# Side-chain edits in a minibinder against a Bacillus PemK/MazF toxin

A phenylalanine on a strand of the target lies where a lysine, a methionine and a valine from one binder helix converge. The target is a type II toxin-antitoxin system PemK/MazF family toxin from Bacillus, and the binder is a helical miniprotein of 68 residues. Every structure and binding effect described here is computed rather than measured.

Target sequence: MKDEEINREIASEVRNADQGDFFFAKSRAHNGKISKRPVFIVGKNGYSNDADVIVCNCTSNTDRISSYDVPIEGMIKKTVVRTNKLHTISRNSLLFRIEVDLPTETLDQIFMLCMDAVSPK

Starting design: MSKEAKEAQRKVAEALEKIGDPRSLRLARIIIKMLAVGTEEDEMNEEDFFKGAGITKGDVEYIKRKLQ

The predicted pose of the binder on its target:
């Protein structure tokens, strides 16, 4: 059954989600409304299958650009990773894994800016 | 997405499955996953649907060529 196969694949992706993965996820937006959007998992799991993941939101809303926004290519709309908007969500808020083929330098930039955002001046 | 837009995407996925090559099957699976997780009707247009799924502009052009 095709639906059962897809649901098993989704469950496996969520169970195995780890640092460096992009996921479609339920996340609370700035206006307090829960919406479905891409997130980048920036945090390491403290334990196997941690109940929470540390993420950055991805957004196509470029009305306001900061030095912490990292553009990513290949999406239909212009998309940025907001590296200074770190937050924790439940692993159960992850919906499915997105294959995003980024250059290594772009991934490095995302991690570097996340670290910079929480570092002392 | 509207009910009409969701049905159109289901038909796209079905057509890609019939083509059966690896790229078409991958894209069909992504579309099916997006439909399975559900989208509030007022949350997302077609472009945001594909953005959330990680579909590239090249993938969209591929779909257009394959489906006439």
């Amino acid at each position: 059954m095709k639906d059962e196969e897809i649901n098993r694949e989704i469950a496996s992706e969520v169970r195995n989600a780890d640092q460096g993965d992009f996921f479609f996820a339920k996340s609370r937006a700035h206006n307090g409304k829960i919406s479905k959007r891409p997130v980048f998992i920036v945090g390491k799991n403290g334990y196997s299958n941690d109940a929470d993941v540390i993420v950055c939101n991805c957004t196509s809303n470029t009305d306001r650009i900061s030095s912490y926004d990292v553009p990513i290519e290949g999406m239909i709309k212009k998309t940025v990773v907001r590296t200074n908007k770190l937050h924790t969500i439940s692993r159960n808020s992850l919906l499915f894994r997105i294959e995003v083929d980024l250059p290594t330098e772009t991934l490095d930039q995302i991690f570097m800016l996340c670290m910079d955002a929480v570092s002392p001046k | 997405m509207s009910k009409e837009a969701k049905e159109a995407q289901r038909k796209v996925a079905e057509a890609l499955e019939k083509i059966g090559d690896p790229r078409s099957l991958r894209l069909a699976r992504i579309i099916i996953k997006m439909l399975a997780v559900g989208t509030e009707e007022d949350e997302m247009n077609e472009e945001d649907f594909f953005k959330g799924a990680g579909i590239t502009k090249g993938d969209v052009e591929y779909i257009k060529r394959k489906l006439q």

In the starting model, binder helix 2 lays Met34 and Val37 against the target's Phe96 and Phe24, while its Arg29 and Lys33 pair with glutamates on a target helix. Binder helices 3 and 4 meet the target loop that carries Ile76 and Lys77. Each variant is built on the best design so far and compared with it, and all edits are in the binder.

## Thr39Asp/Phe50Tyr

With Thr39Asp/Phe50Tyr, predicted affinity is higher than for the starting design. Position 39, in the loop after helix 2, only grazes target Lys36 with either side chain, and Tyr50 in helix 3 rests on target Ile76 as the phenylalanine does. The new contact is a salt bridge from binder Asp42 to target Lys36. A more acidic loop may suit that lysine, but neither edit can be credited alone. Both are carried forward.

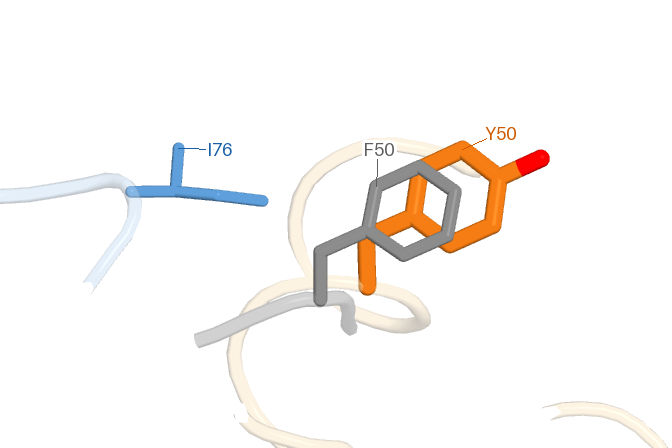
Phe50Tyr beside target Ile76, with the old side chain gray, the new one orange and the target's residues blue. Dashes in these pictures mark polar contacts in a single prediction; the discussion ignores those that don't recur across predictions.

## Arg29His/Gly52Tyr

Predicted affinity falls sharply with Arg29His/Gly52Tyr. Arg29 in helix 2 forms salt bridges with target Glu5 and Glu9 and leans on target Ile6, while Gly52 in helix 3 lightly touches target Phe24, Phe96 and Ile98. The variant cannot be placed reliably on the target. Lost charge at 29, crowding at 52, or both could be responsible.

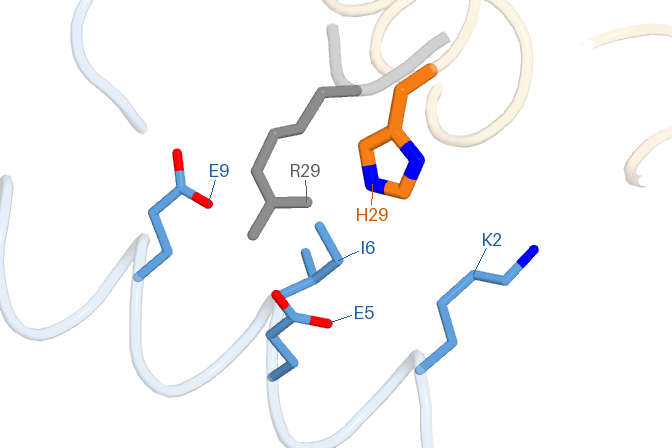
Arg29His laid onto the earlier pose, with target Lys2, Glu5, Ile6 and Glu9.

## Asp39Ala

Asp39Ala is disfavored by the calculation. The loop aspartate makes only marginal contact with target Lys36, yet with alanine the binder's placement becomes uncertain. Direct contacts do not explain the loss; an effect on the loop's shape or charge is possible. Asp39 stays.

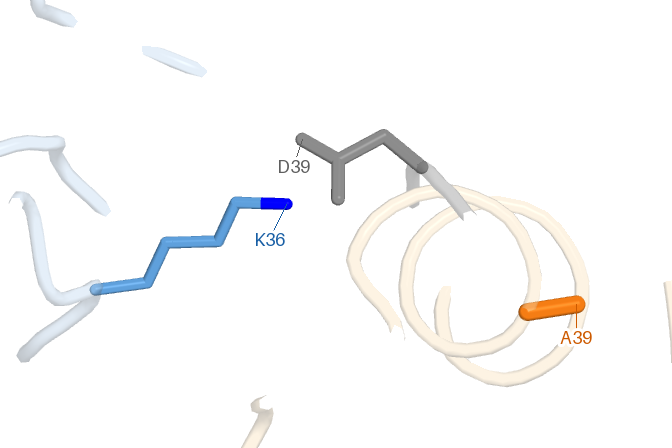
Asp39Ala overlaid on the earlier pose, near target Lys36.

## Arg29His

On its own, Arg29His gives a much lower predicted affinity. No dependable complex emerges, so this edit is enough for a large loss without Gly52Tyr. Histidine is shorter than arginine and mostly neutral, and it probably cannot maintain the salt bridges to target Glu5 and Glu9.

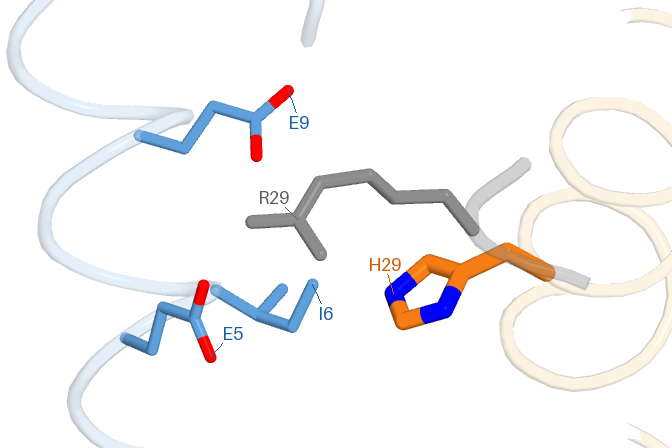
Arg29His superimposed on the earlier pose, with target Glu5, Ile6 and Glu9.

## Lys33Arg/Lys57Phe

The calculation strongly disfavors Lys33Arg/Lys57Phe. Lys33 in helix 2 lies against target Ile10 and Phe96 and pairs its charge with target Glu9 and Glu13, whereas Lys57 in helix 4 only brushes target Ile76 in the best design so far. The variant's own contacts are too uncertain to read. Arginine keeps the charge, but its broad tip may fit poorly here; the edit at 57 could also contribute.

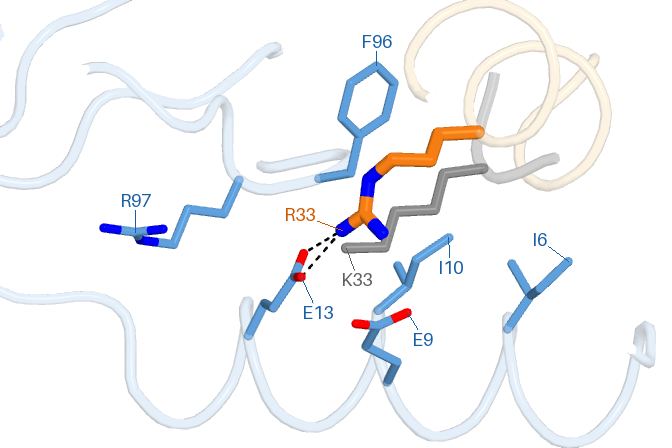
Lys33Arg among target Ile6, Glu9, Ile10, Glu13, Phe96 and Arg97.

## Lys57His

Lys57His leaves predicted affinity about the same. In place of the lysine's glancing contact with target Ile76, the histidine variant has a backbone-to-backbone hydrogen bond with target Gly74. Such a bond needs no particular side chain, which may be why histidine offers no advantage. The edit is not kept.

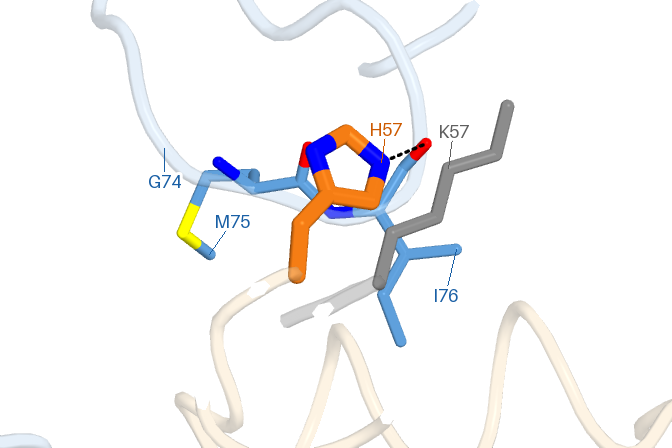
Lys57His next to target Gly74, Met75 and Ile76.

## Val37Asn

With Val37Asn, predicted affinity falls steeply. Val37, at the end of helix 2, nestles against target Phe24, Leu95 and Phe96 and makes a backbone hydrogen bond to target Lys36. The asparagine variant has no well-defined binding position. A polar amide in this hydrophobic patch would likely shed water without finding replacement partners.

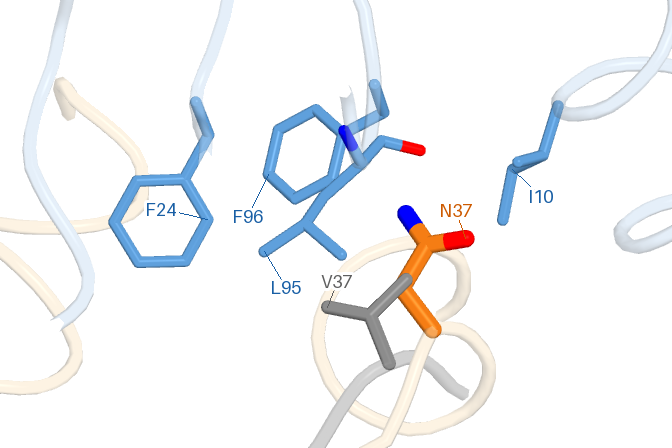
Val37Asn laid onto the earlier pose, with target Ile10, Phe24, Leu95 and Phe96.

## Tyr50Val

Predicted affinity is lower for Tyr50Val. The tyrosine reaches from helix 3 to target Ile76, but valine holds no consistent contact with the target. Elsewhere, binder Phe49 meets target Phe24 and binder Ala53 meets target Phe96, while binder Met34 loses Phe24. Valine seems too short for the gap, and the rearranged packing apparently does not compensate.

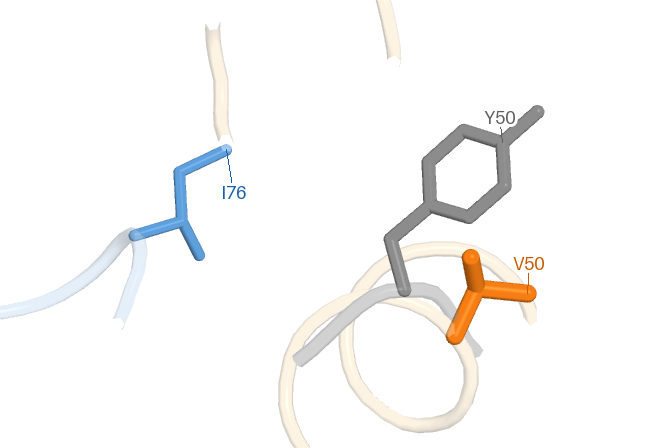
Tyr50Val beside target Ile76.

## Lys33Arg/Gly52Ala

Lys33Arg/Gly52Ala is heavily disfavored by the calculation. It alters the lysine that spans target Phe96, Glu9 and Glu13, and adds a methyl group close to target Phe24, Phe96 and Ile98. No trustworthy arrangement results. Arginine at 33 is common to this loss and an earlier one, which casts suspicion on it, but both variants that enlarge Gly52 also fare badly, so the cause stays open.

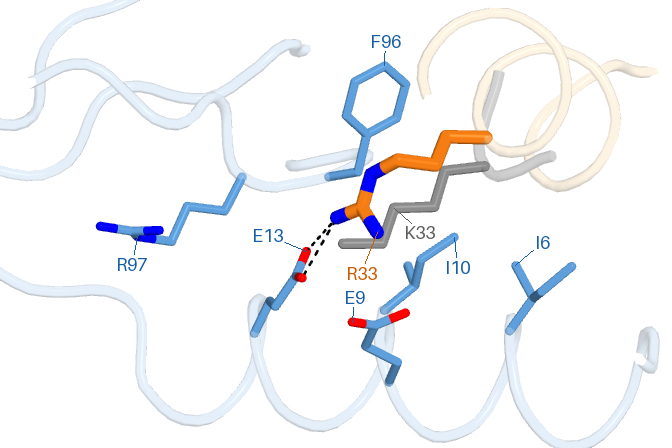
Lys33Arg with target Glu9, Ile10, Glu13, Phe96 and their neighbors.

## Lys33His/Asp39Asn

For Lys33His/Asp39Asn, predicted affinity is far lower. The model does not settle on a complex. Histidine probably lacks the reach and charge to pair with target Glu9 and Glu13, and asparagine removes a negative charge near target Lys36. Their shares of the loss cannot be separated.

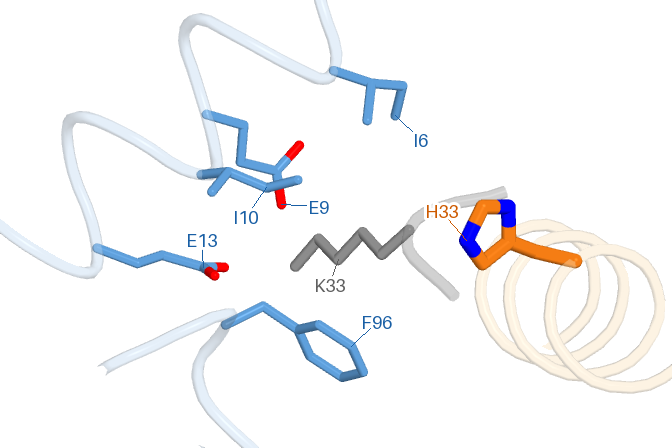
Lys33His overlaid on the earlier pose, with target Ile6, Glu9, Ile10, Glu13 and Phe96.

## Glu47Pro

Predicted affinity is essentially unchanged by Glu47Pro. The glutamate rests against target Lys77, while proline keeps no regular target contact, suggesting that this packing contributes little. The position lies early in helix 3, where proline is generally easier to accommodate than in mid-helix. Glu47 is retained.

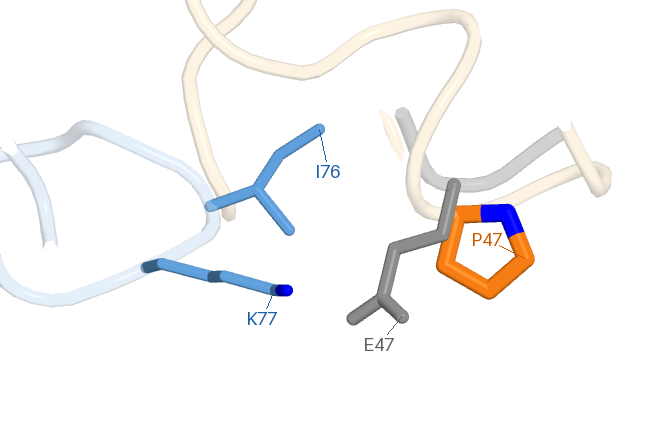
Glu47Pro near target Ile76 and Lys77.

## Arg29Gln/Val37Met

Arg29Gln/Val37Met brings a large fall in predicted affinity. Glutamine cannot form the arginine's salt bridges with target Glu5 and Glu9, and methionine puts a longer chain where valine meets target Phe24, Leu95 and Phe96. The variant's position on the target is unresolved, and either edit could account for that.

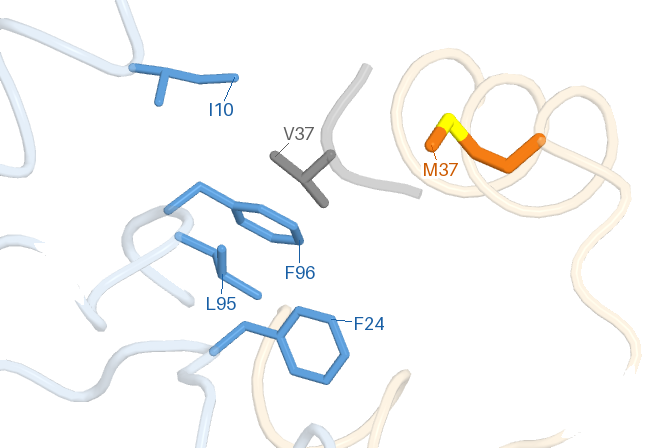
Val37Met superimposed on the earlier pose, with target Ile10, Phe24, Leu95 and Phe96.

## Glu17Asp

Glu17Asp lowers predicted affinity. The salt bridge from helix 1 to target Lys2 survives, but the binder shifts. Its Arg29 loses the bridge to target Glu5 and its packing against target Ile6 and Glu9, while binder Ile30 and Ala53 gain contact with target Phe96 and Phe24, respectively. Holding Lys2 with a shorter acid may pull the binder out of a better alignment.

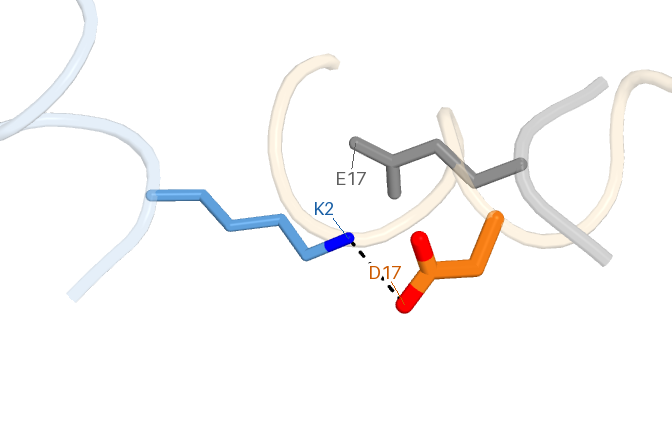
Glu17Asp facing target Lys2.

## Val37Met

Val37Met alone is strongly disfavored by the calculation. Valine's fit against target Phe24, Leu95 and Phe96 gives way to a doubtful placement, even with binder Arg29 intact. Since both asparagine and methionine fare badly, the patch appears to need a compact shape as well as a nonpolar surface.

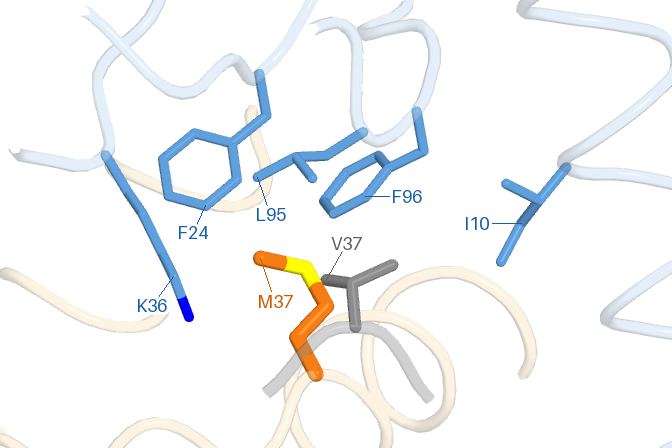
Val37Met among target Ile10, Phe24, Lys36, Leu95 and Phe96.

## Lys33Val

Predicted affinity is much lower with Lys33Val. The binder has no reliable docking position. Valine offers hydrocarbon for target Ile10 and Phe96, but it is short and has no charge for target Glu9 and Glu13, so nonpolar character alone seems insufficient.

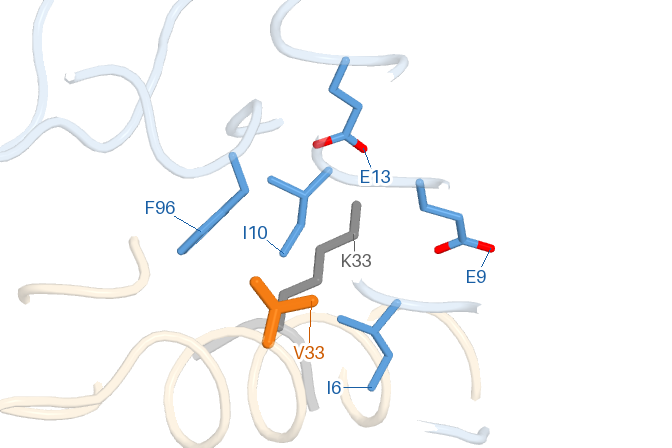
Lys33Val with target Ile6, Glu9, Ile10, Glu13 and Phe96.

## Asp39Phe/Gly54Tyr

With Asp39Phe/Gly54Tyr, predicted affinity holds roughly level. Both loop positions go from faint contact to real packing: Phe39 lies on target Phe24 and Lys36, and Tyr54 reaches target Phe22, Pro38, Cys58, Met75, Thr79, Ile98 and Val100. Binder Glu43 replaces Asp42 as the salt-bridge partner of target Lys36, which also gains a backbone hydrogen bond from binder Gly38. Binder Lys51 picks up target Ser60, and binder Thr56 leaves target Gly74.

The contacts do not explain why so much added packing brings no predicted gain. Neither edit is carried forward.

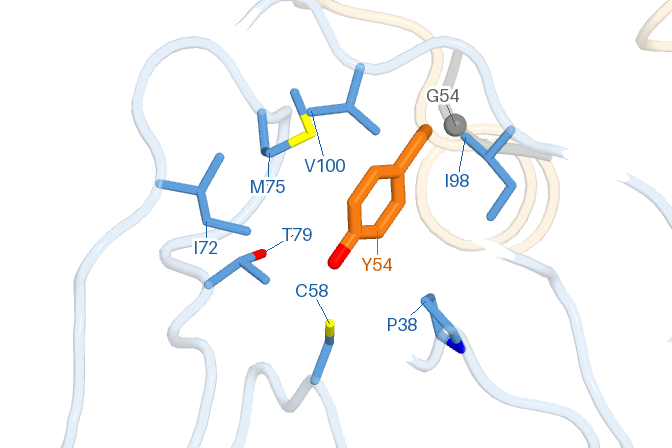
Gly54Tyr among target Pro38, Cys58, Ile72, Met75, Thr79, Ile98 and Val100.

## Lys33Thr

Lys33Thr makes predicted affinity fall a long way. No credible complex is modelled. Threonine is polar but short and uncharged, and is unlikely to stretch past target Ile10 and Phe96 to target Glu13. Together with the valine result, this suggests that the site depends on lysine's long stem and charged tip, although both replacements are also poorer helix formers.

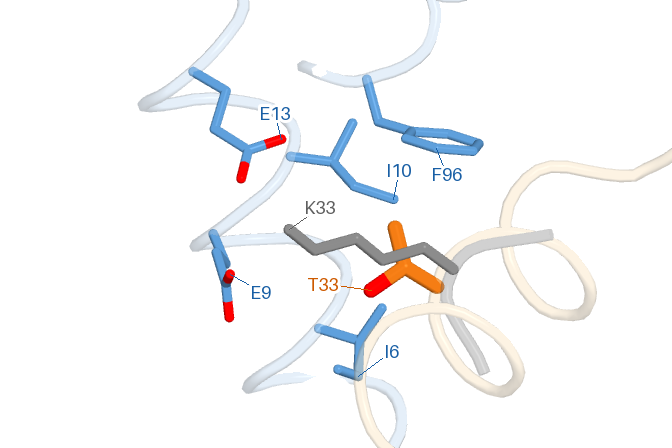
Lys33Thr laid onto the earlier pose, with target Ile6, Glu9, Ile10, Glu13 and Phe96.

## Ile32Arg

Ile32Arg is favored by the calculation. This helix 2 position keeps its contact with target Ile6, and the arginine also lies along target Lys2, bringing like charges close together. The added packing may outweigh the repulsion, which water and nearby acids could soften. Arg32 joins Asp39 and Tyr50 in the best design so far.

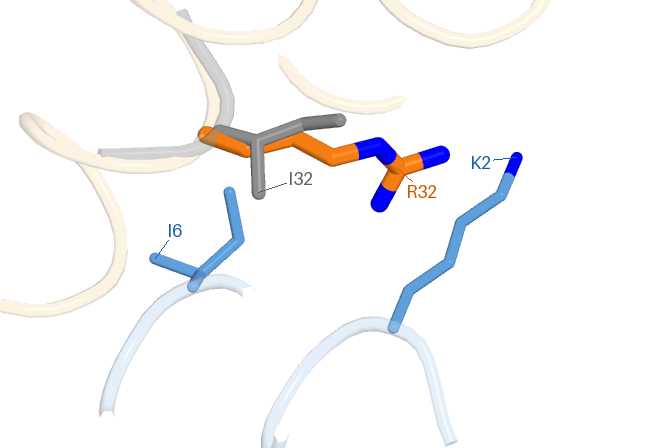
Ile32Arg beside target Lys2 and Ile6.

## Gly38Ile

Predicted affinity rises sharply with Gly38Ile. The glycine, just past helix 2, only skims target Lys36, whereas isoleucine sits against target Phe24. This plausibly extends the hydrophobic surface formed by binder Met34 and Val37. Binder Glu47 loses a contact with target Ile76, but the net gain is large and the edit is kept.

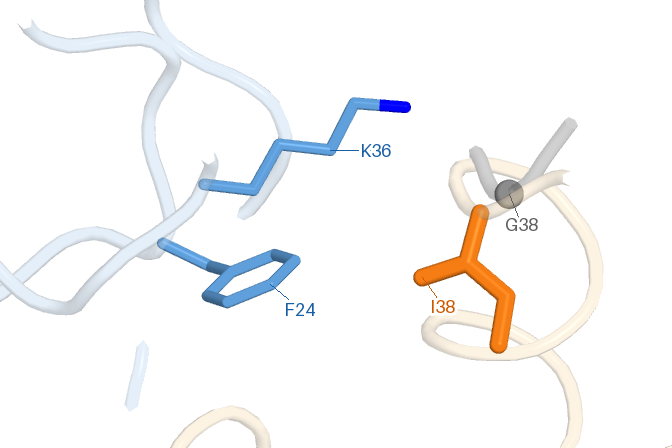
Gly38Ile next to target Phe24 and Lys36.

## The final design and what the target wants

The best design overall carries Ile32Arg/Gly38Ile/Thr39Asp/Phe50Tyr. Its predicted affinity is far higher than that of the starting design, and its interface is modelled with confidence.

Final design: MSKEAKEAQRKVAEALEKIGDPRSLRLARIIRKMLAVIDEEDEMNEEDFYKGAGITKGDVEYIKRKLQ

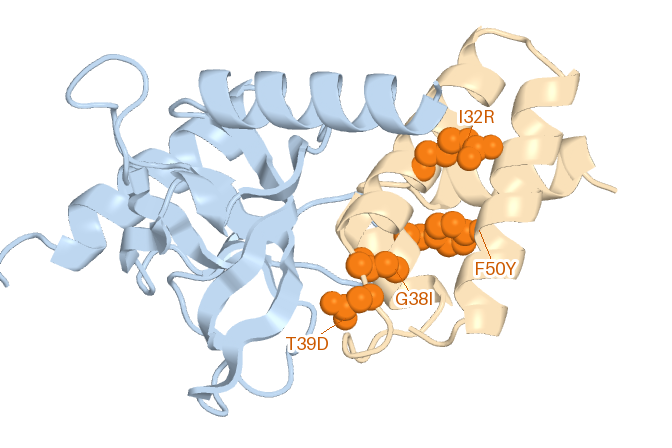
The whole final complex, with the target pale blue, the binder pale orange and the side chains that differ from the start as orange spheres.

The predictions favor an interface carried by binder helix 2 and the loop after it. The target's Phe24, Leu95 and Phe96 call for fitted hydrophobic cover, supplied by binder Met34, a compact valine at 37 and isoleucine at 38. The target's acidic helix calls for long, positive side chains: arginine at binder position 29 for Glu9, and lysine at 33 for Glu9 and Glu13. Near target Lys2, arginine is preferred to isoleucine at 32, and glutamate to aspartate at 17.

Around this core, the calculation favors an aromatic ring over valine at binder position 50, although Tyr50 is not among the final model's contacts. It also prefers aspartate to alanine at 39, while tolerating phenylalanine there alongside Tyr54. Binder positions 47 and 57 accept the single replacements tried with little change.

The predictions argue against short or uncharged side chains at binder positions 29 and 33, and against polar or longer ones at 37. Arginine at 33 and anything larger than glycine at 52 deserve caution, though they appear only in paired edits. Extra aromatic packing at 39 and 54 together brings no predicted benefit, so a larger contact surface is not enough by itself.